A nanobody against the cold shock-like protein CspC

An exposed stretch of protein chain poses two chemical problems at once. Its backbone needs hydrogen-bond partners to replace the water that a binder pushes away, while its greasy side chains need a close-fitting cover. This site on CspC, a cold shock-like protein from Bacteroidota, offered such a stretch, rich in isoleucine and threonine, with acidic residues nearby.

The target sequence was: MKKYFNTITIIMNTGKVKFFNESKGFGFIIDNESSKEYFVHITGLIDEIREDDEVTFDLKEGRKGLNAVNVKVV

The starting binder, a 126-residue nanobody, was: QVQLVESGGGPVEAGGSLRLSCAASGRISSRTILAWFRQAPGKEREFLSVLVWANGFTSIADSVKGRFTMSRDPAKITVYLQMNGLKPEDTAVYYCAATILRGDTLNLEEEGFDDWGQGTQVTVSS

Predicted complex (target, then binder):
């Protein structure tokens, strides 16, 4: 059982933009690992995003559950 | 999968420096992991460094820490291995490798990586 001698832990939220409505200032991101969808408000963006962009993001507790924040295009 | 092409190897004098390049193509995503390994004659492939494509995070093996650094150029989809203070024992074939991060644990052994380049020879003379 020596299969784990050399490992590292990397905690990273990655996803793909499902859509982003610029006029309404919100969209959704699909998590690459879980396939869960997370709401993103325009104030949670570091970069401008559009449908199908690959992004990294953090999760923050909002009123209706976890929101994507600090969203950055890869 | 990911195609990988190493370059920049060659002869170098002890104490010298060399920068290796690995051009990547194919399916590069936010969870792509790139790494450098080397294999000296008669030895197993040795992990040297790893880079997370999405954010540029790197980790480097203790055996070369302080002498080797890994970096990327996102525009060229290329990763580099900067090697300083080279010694004859650094003589090896250097390989670029790629895998996908699944979950939060990454296996840094040879079997943890799916795609490999052809390798580039580095020969350090006294």
């Amino acid at each position: 059982m020596k299969k784990y001698f050399n490992t590292i832990t990397i905690i990273m939220n990655t996803g793909k933009v499902k859509f982003f409505n610029e006029s309404k200032g919100f969209g959704f991101i699909i998590d690459n690992e879980s396939s869960k969808e997370y709401f993103v408000h325009i104030t949670g963006l570091i970069d401008e995003i559009r449908e199908d962009d690959e992004v990294t993001f953090d999760l923050k507790e909002g009123r209706k559950g976890l929101n994507a924040v600090n969203v950055k295009v890869v | 999968q990911v195609q990988l092409v190493e370059s920049g190897g060659g002869p170098v004098e002890a104490g010298g420096s060399l920068r290796l390049s690995c051009a990547a193509s194919g399916r590069i995503s936010s969870r792509t992991i790139l790494a450098w390994f080397r294999q000296a004659p008669g030895k197993e492939r040795e992990f040297l460094s790893v880079l997370v494509w999405a954010n540029g995070f790197t980790s480097i093996a203790d055996s070369v820490k302080g002498r080797f650094t890994m970096s990327r150029d996102p525009a060229k989809i290329t990763v580099y291995l900067q090697m300083n203070g080279l010694k004859p024992e650094d003589t090896a074939v250097y390989y670029c490798a790629a895998t996908i991060l699944r979950g939060d644990t990454l296996n840094l052994e040879e079997e943890g990586f799916d795609d490999w380049g052809q390798g580039t020879q580095v020969t350090v003379s006294s």

Every structure and binding outcome described here was computed, not measured. Residues are numbered sequentially along each chain, without an antibody numbering scheme.

At the start, the binder's CDR3 loop ran alongside the target, with Asp104, Leu106 and Leu108 making backbone-to-backbone hydrogen bonds to target Ile10, Ile8 and Asn6, respectively. CDR2 covered target Ile10, Met12 and Val74, and CDR1 reached Thr14 and its polar neighbours. At each step, a script made changes to the binder, and the result was compared with the best so far, called the working design.

The first step, R102E + L108F, ranked lower. In CDR3, Arg102 had only grazed target Glu33, whereas Leu108 had rested against target Asn6, Thr7 and Ile8. The variant could not be placed reliably, so charge repulsion and an oversized ring were only possible explanations. The starting design was kept.

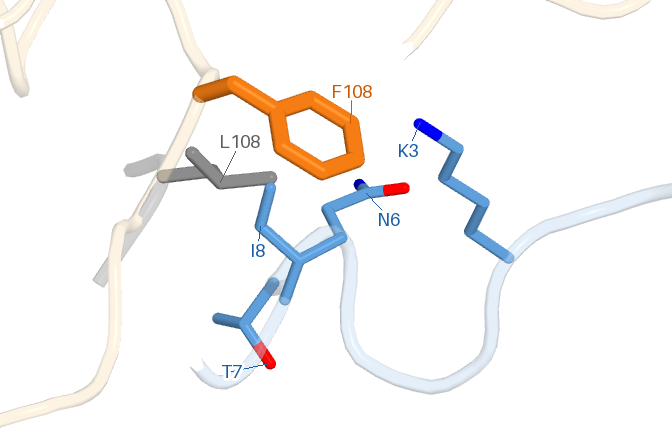
L108F beside target Lys3, Asn6, Thr7 and Ile8, with the old side chain gray, the new one orange and target residues blue. In every panel, a dashed line is a polar contact in that particular model; some don't hold up in repeat predictions, and the text doesn't count them.

D104P + E109D gave a predicted loss, with no dependable structure. Asp104 had paired with the backbone of target Ile10, and Glu109 had touched target Asn6. Proline lacks an amide hydrogen and constrains the chain, so it may have disrupted the pairing, although the shorter acid at 109 could have contributed.

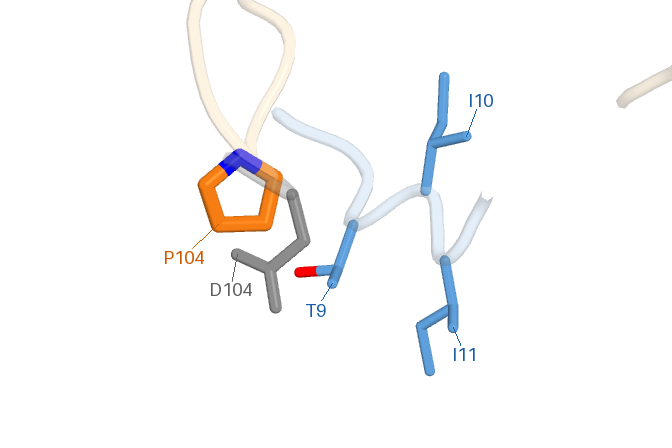
D104P beside target Thr9, Ile10 and Ile11.

S59R + L108V was less likely to bind, by the model. Ser59 in CDR2 had brushed target Ile8, which Leu108 also covered. A long, charged arginine and a shortened valine might both suit that greasy spot poorly, but the binding geometry was too uncertain to tell.

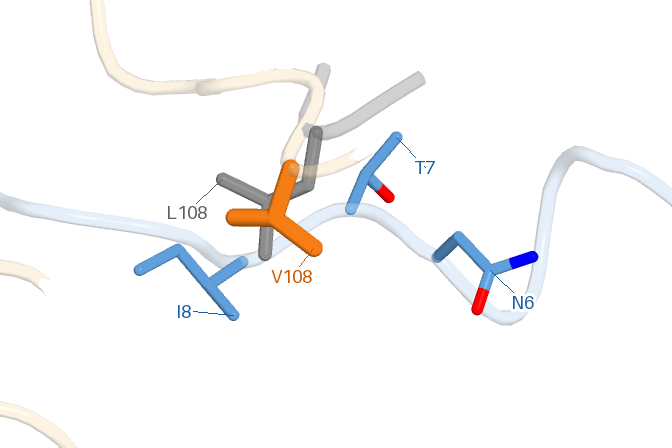
L108V beside target Asn6, Thr7 and Ile8.

D104H left the ranking about level. Histidine kept the backbone pairing with target Ile10 and the contact with Ile11, lost the contact with Thr9, and added a hydrogen bond to the Ile10 backbone. The negative charge at 104 therefore seemed dispensable, but the change was not adopted.

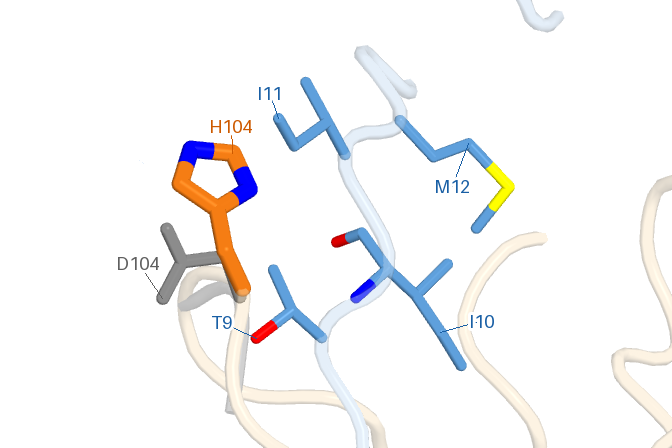
D104H beside target Thr9, Ile10, Ile11 and Met12.

In CDR1, S30T + R31K was predicted to destabilize the complex. Ser30 had hydrogen-bonded to target Asn32 and Glu54. Arg31 had bonded to target Thr14 and the Met12 backbone while forming a salt bridge with Glu33. Lysine keeps the charge but lacks arginine's broad array of donors, a plausible cost that the unresolved structure could not confirm.

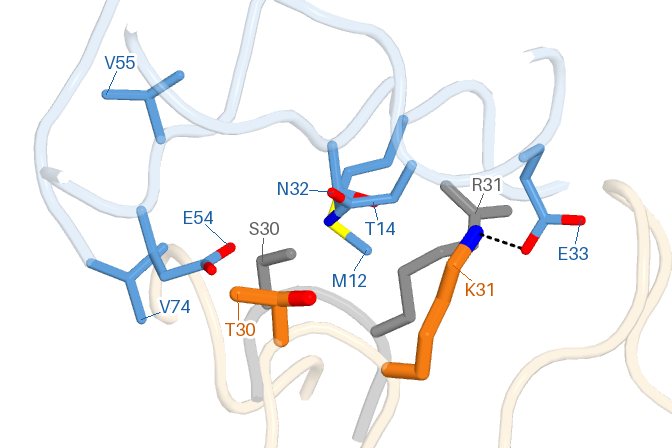
S30T + R31K among target Met12, Thr14, Asn32, Glu33 and Glu54.

R31K + L106M also ranked lower, without a trustworthy placement. Besides replacing the arginine again, it put flexible methionine where Leu106 had lain against target Ile8. Either change could have loosened the fit, and the starting design remained in place.

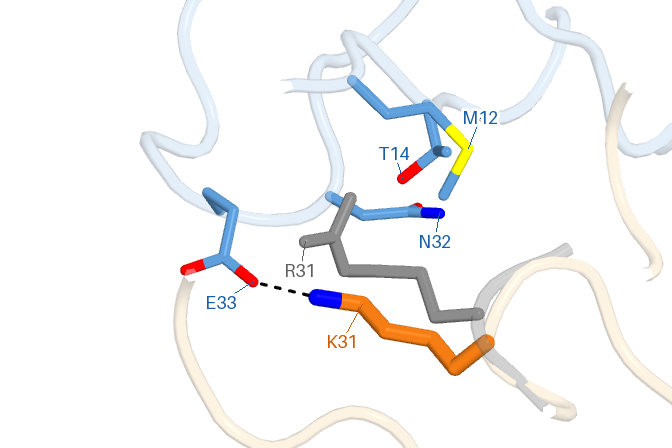
R31K beside target Met12, Thr14, Asn32 and Glu33.

S30A + D104Y produced a large predicted gain. Ala30 gave up serine's side-chain hydrogen bonds but nestled against target Thr14, Glu54 and Val74, bonding to Glu54 through its own backbone. Tyr104 preserved the Ile10 pairing and Ile11 contact, and reached target Asn13 with a new hydrogen bond. A small nonpolar group and a long ring with a polar tip both seemed to suit their surroundings, though their shares could not be separated. This became the working design.

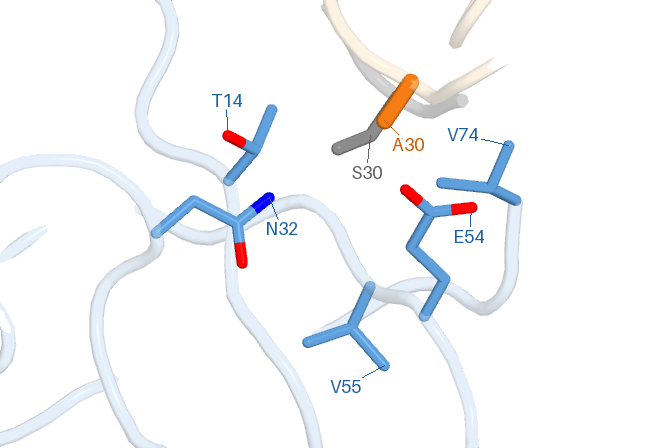
S30A beside target Thr14, Asn32, Glu54 and Val74.

A54K + L106F ranked far lower. Ala54 in CDR2 had sat against target Met12 and Val74, and Leu106 against Ile8 and Ile10. Both replacements were bigger, and one brought charge to a nonpolar patch. Crowding was a reasonable guess, but no reliable complex emerged.

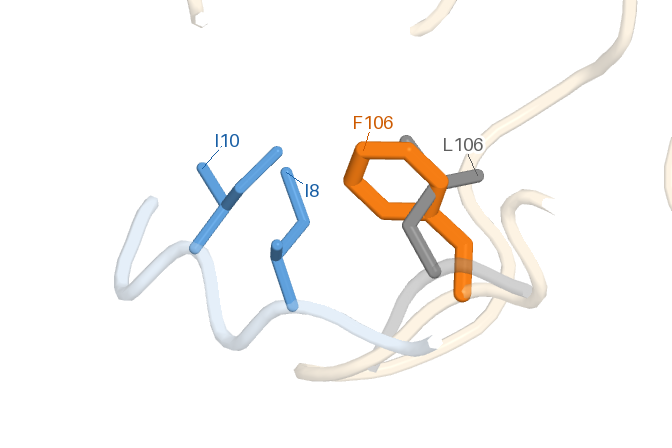
L106F near target Ile8 and Ile10, with the variant laid onto the earlier design's pose.

E109G made little difference to predicted binding. In the working design, Glu109 touched target Asn6 and hydrogen-bonded to its backbone, while glycine scarcely reached it. That interaction at the edge of the interface apparently added little, perhaps because water could substitute for it. Glutamate was retained.

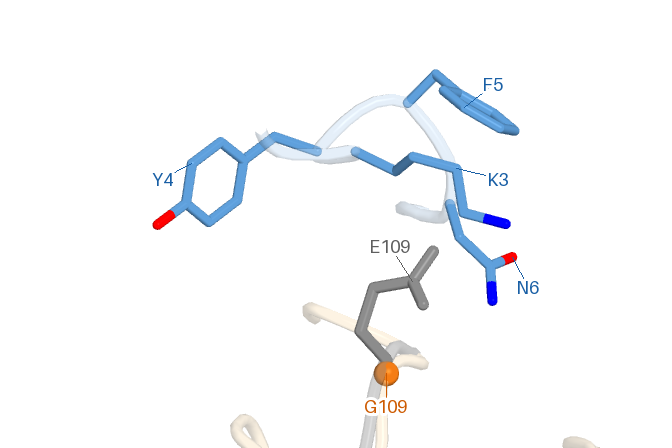
E109G beside target Lys3, Tyr4, Phe5 and Asn6.

V52T was predicted to stabilize the complex. Threonine has nearly the shape of valine, and this CDR2 residue still lay against target Ile10 and Met12. Elsewhere, binder Phe57 gained contact with Ile10 and Leu101 with Met12, while Ala30 lost its hold on target Glu54. The new hydroxyl showed no hydrogen bond to the target, so the benefit may have come from neighbours settling over the hydrophobic patch. The change joined S30A and D104Y in the working design.

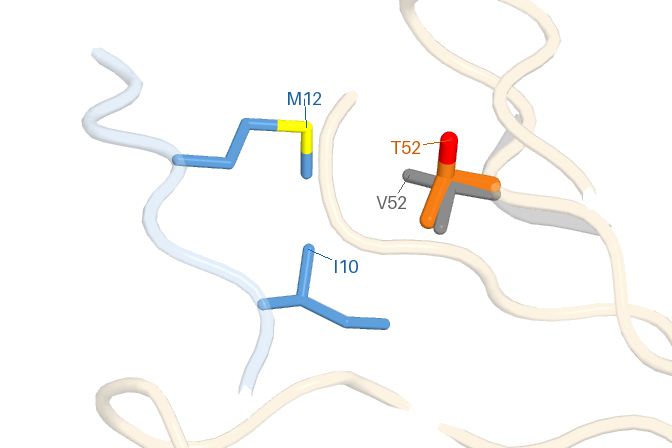
V52T beside target Ile10 and Met12.

With E109M, the ranking stayed about the same. Methionine touched target Asn6 as glutamate had, again suggesting that this position needed no charge. The working design was unchanged.

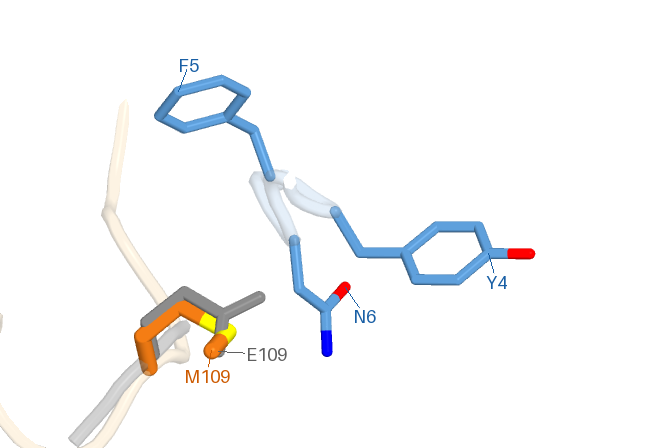
E109M beside target Tyr4, Phe5 and Asn6.

Y104E brought a predicted loss. Glutamate held the backbone pairing and the contact with target Ile11, but lost tyrosine's side-chain contact with Ile10 and its hydrogen bond to Asn13. Binder Leu101 also left target Met12, although Ala30 regained its bond to Glu54. This single change suggested that tyrosine contributed something beyond backbone pairing, probably through its reach and nonpolar surface.

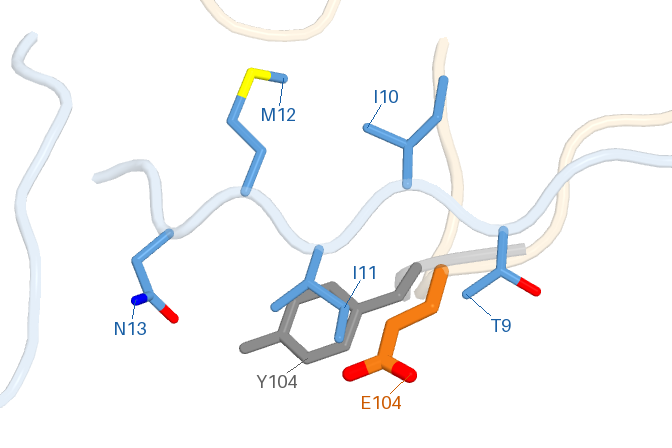
Y104E beside target Ile10, Ile11, Met12 and Asn13.

N55S + L106V was less likely to bind, by the model. Position 55 in CDR2 only skimmed target Met12 with either residue, and Val106 kept leucine's backbone bond and contact with target Ile8. The contacts did not explain the drop.

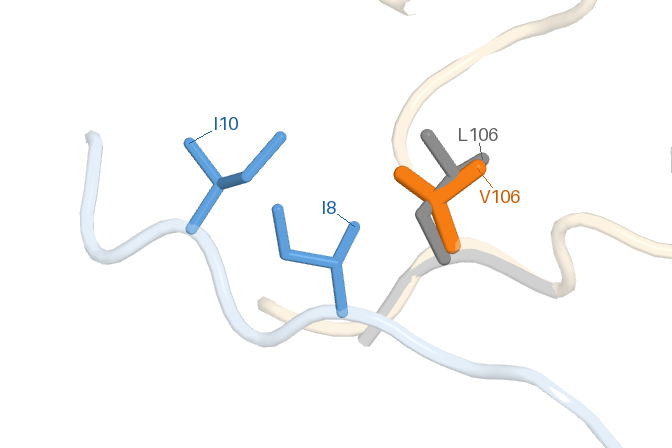
L106V beside target Ile8 and Ile10.

R31N + R102E caused a large predicted loss. Short, neutral Asn31 merely grazed target Thr14 and Asn32, giving up arginine's hydrogen bonds and its salt bridge to Glu33. Glu102 stayed marginally in touch with Glu33, now with a like charge. The dismantled network at 31 was the most visible damage, but repulsion could have added to it.

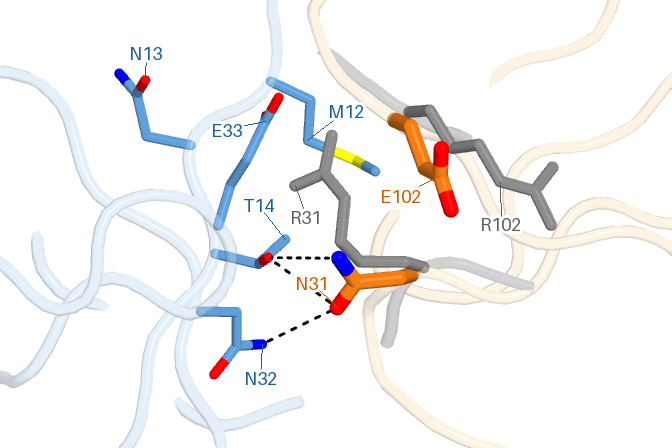
R31N + R102E near target Met12, Thr14, Asn32 and Glu33.

T32L + Y104P ranked much lower and yielded no credible arrangement. Thr32 in CDR1 had made no consistent target contact, though leucine there might have disturbed its own loop. Proline removed the ring that reached target Asn13 and, as before, was a poor chemical match for the Ile10 backbone pairing.

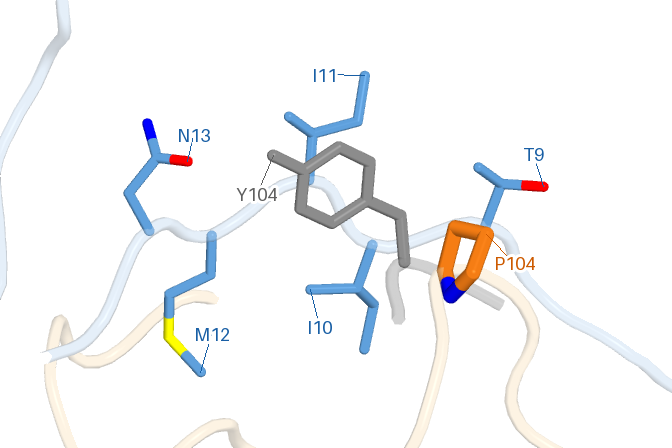
Y104P beside target Ile10, Ile11 and Asn13.

Y104V + L106M was predicted to destabilize the complex greatly. It altered the CDR3 residues paired with target Ile10 and Ile8. Valine could not be expected to reach Asn13, and methionine might have covered Ile8 less snugly, but the model settled on no structure that could test either idea.

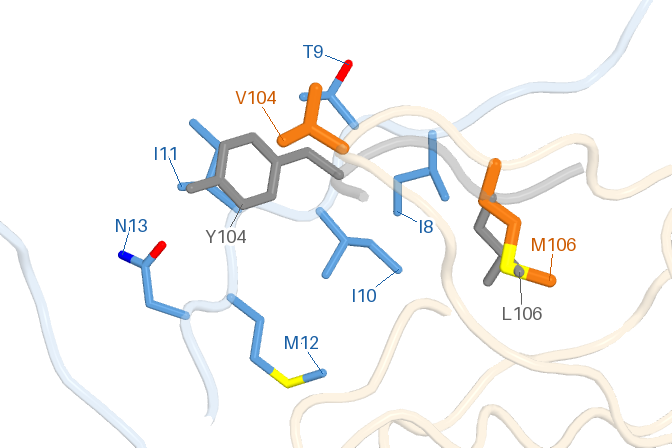
Y104V + L106M along target Ile8, Ile10, Ile11 and Asn13.

R31K + S59N was far less likely to bind, by the model. Lys31 kept the salt bridge to target Glu33 but lost the hydrogen bonds to Thr14 and the Met12 backbone. Asn59 leaned more closely on target Ile8 than serine had, while binder Phe57 left Ile10 and Tyr104 lost its bond to Asn13. Positive charge alone seemed insufficient at 31, although lysine was never tested by itself.

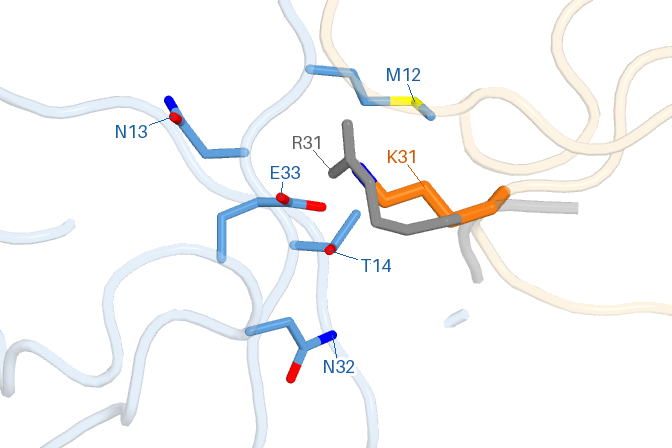
R31K beside target Met12, Thr14, Asn32 and Glu33.

Y104E + E109G led to a large predicted loss. Glu104 again lacked the bond to target Asn13, and Gly109 hardly met Asn6. Binder Phe57 and Leu101 lost contact with target Ile10 and Met12, respectively, although Leu106 gained Ile10. The drop exceeded that of Y104E alone, hinting that glycine's flexibility was costlier without the tyrosine.

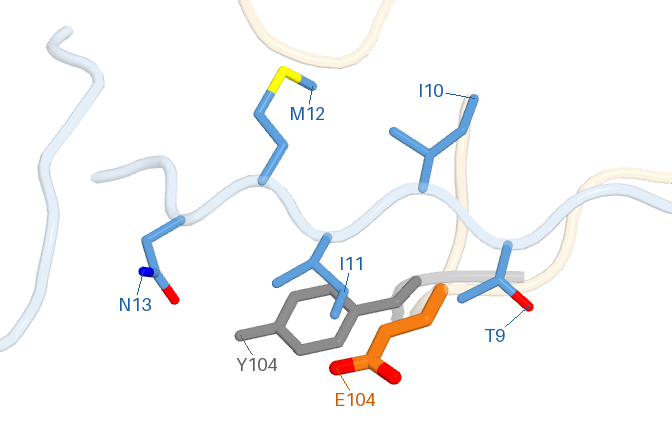
Y104E beside target Thr9, Ile10, Ile11, Met12 and Asn13.

L101F + T105V ranked far lower. In CDR3, Leu101 had covered target Ile10 and Met12, while Thr105 had lightly touched Thr7 and Ile8. A rigid ring might have crowded the patch, or the lost hydroxyl might have mattered to the loop. The predicted placement was too doubtful to decide.

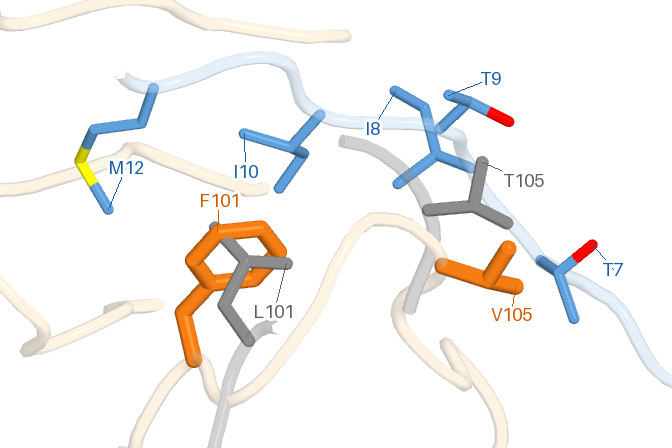
L101F + T105V near target Thr7, Ile8, Ile10 and Met12.

The best design overall carried S30A + V52T + D104Y. It ranked far higher than the start, with moderate confidence in its predicted interface.

Its sequence was: QVQLVESGGGPVEAGGSLRLSCAASGRISARTILAWFRQAPGKEREFLSVLTWANGFTSIADSVKGRFTMSRDPAKITVYLQMNGLKPEDTAVYYCAATILRGYTLNLEEEGFDDWGQGTQVTVSS

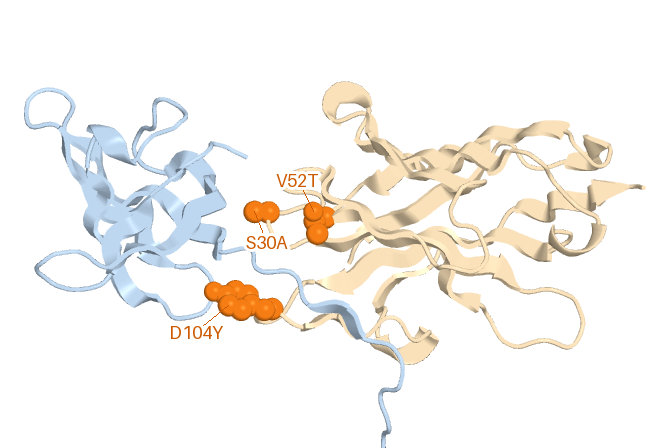
The whole final complex, with the target pale blue, the binder pale orange and side chains that differ from the start as orange spheres.

For this target, the predictions favored a CDR3 that paired its backbone at 104, 106 and 108 with target Ile10, Ile8 and Asn6. Tyrosine suited 104, covering the isoleucines and reaching Asn13, and leucines remained the choice at 106 and 108. Target Ile10 and Met12 were best covered by binder Thr52, Phe57 and Leu101, with small alanines at 30 and 54 against target Val74. Arginine at 31 supplied both a charge for target Glu33 and hydrogen bonds to Thr14 and the Met12 backbone, while position 109 tolerated quite different side chains.

The clearest change to avoid was glutamate in place of Tyr104. The predictions also disfavored variants with proline at 104, replacements for Arg31 or the interface leucines, lysine at 54, or an acid at 102, though these warnings all came from paired changes and cannot be pinned on a single residue.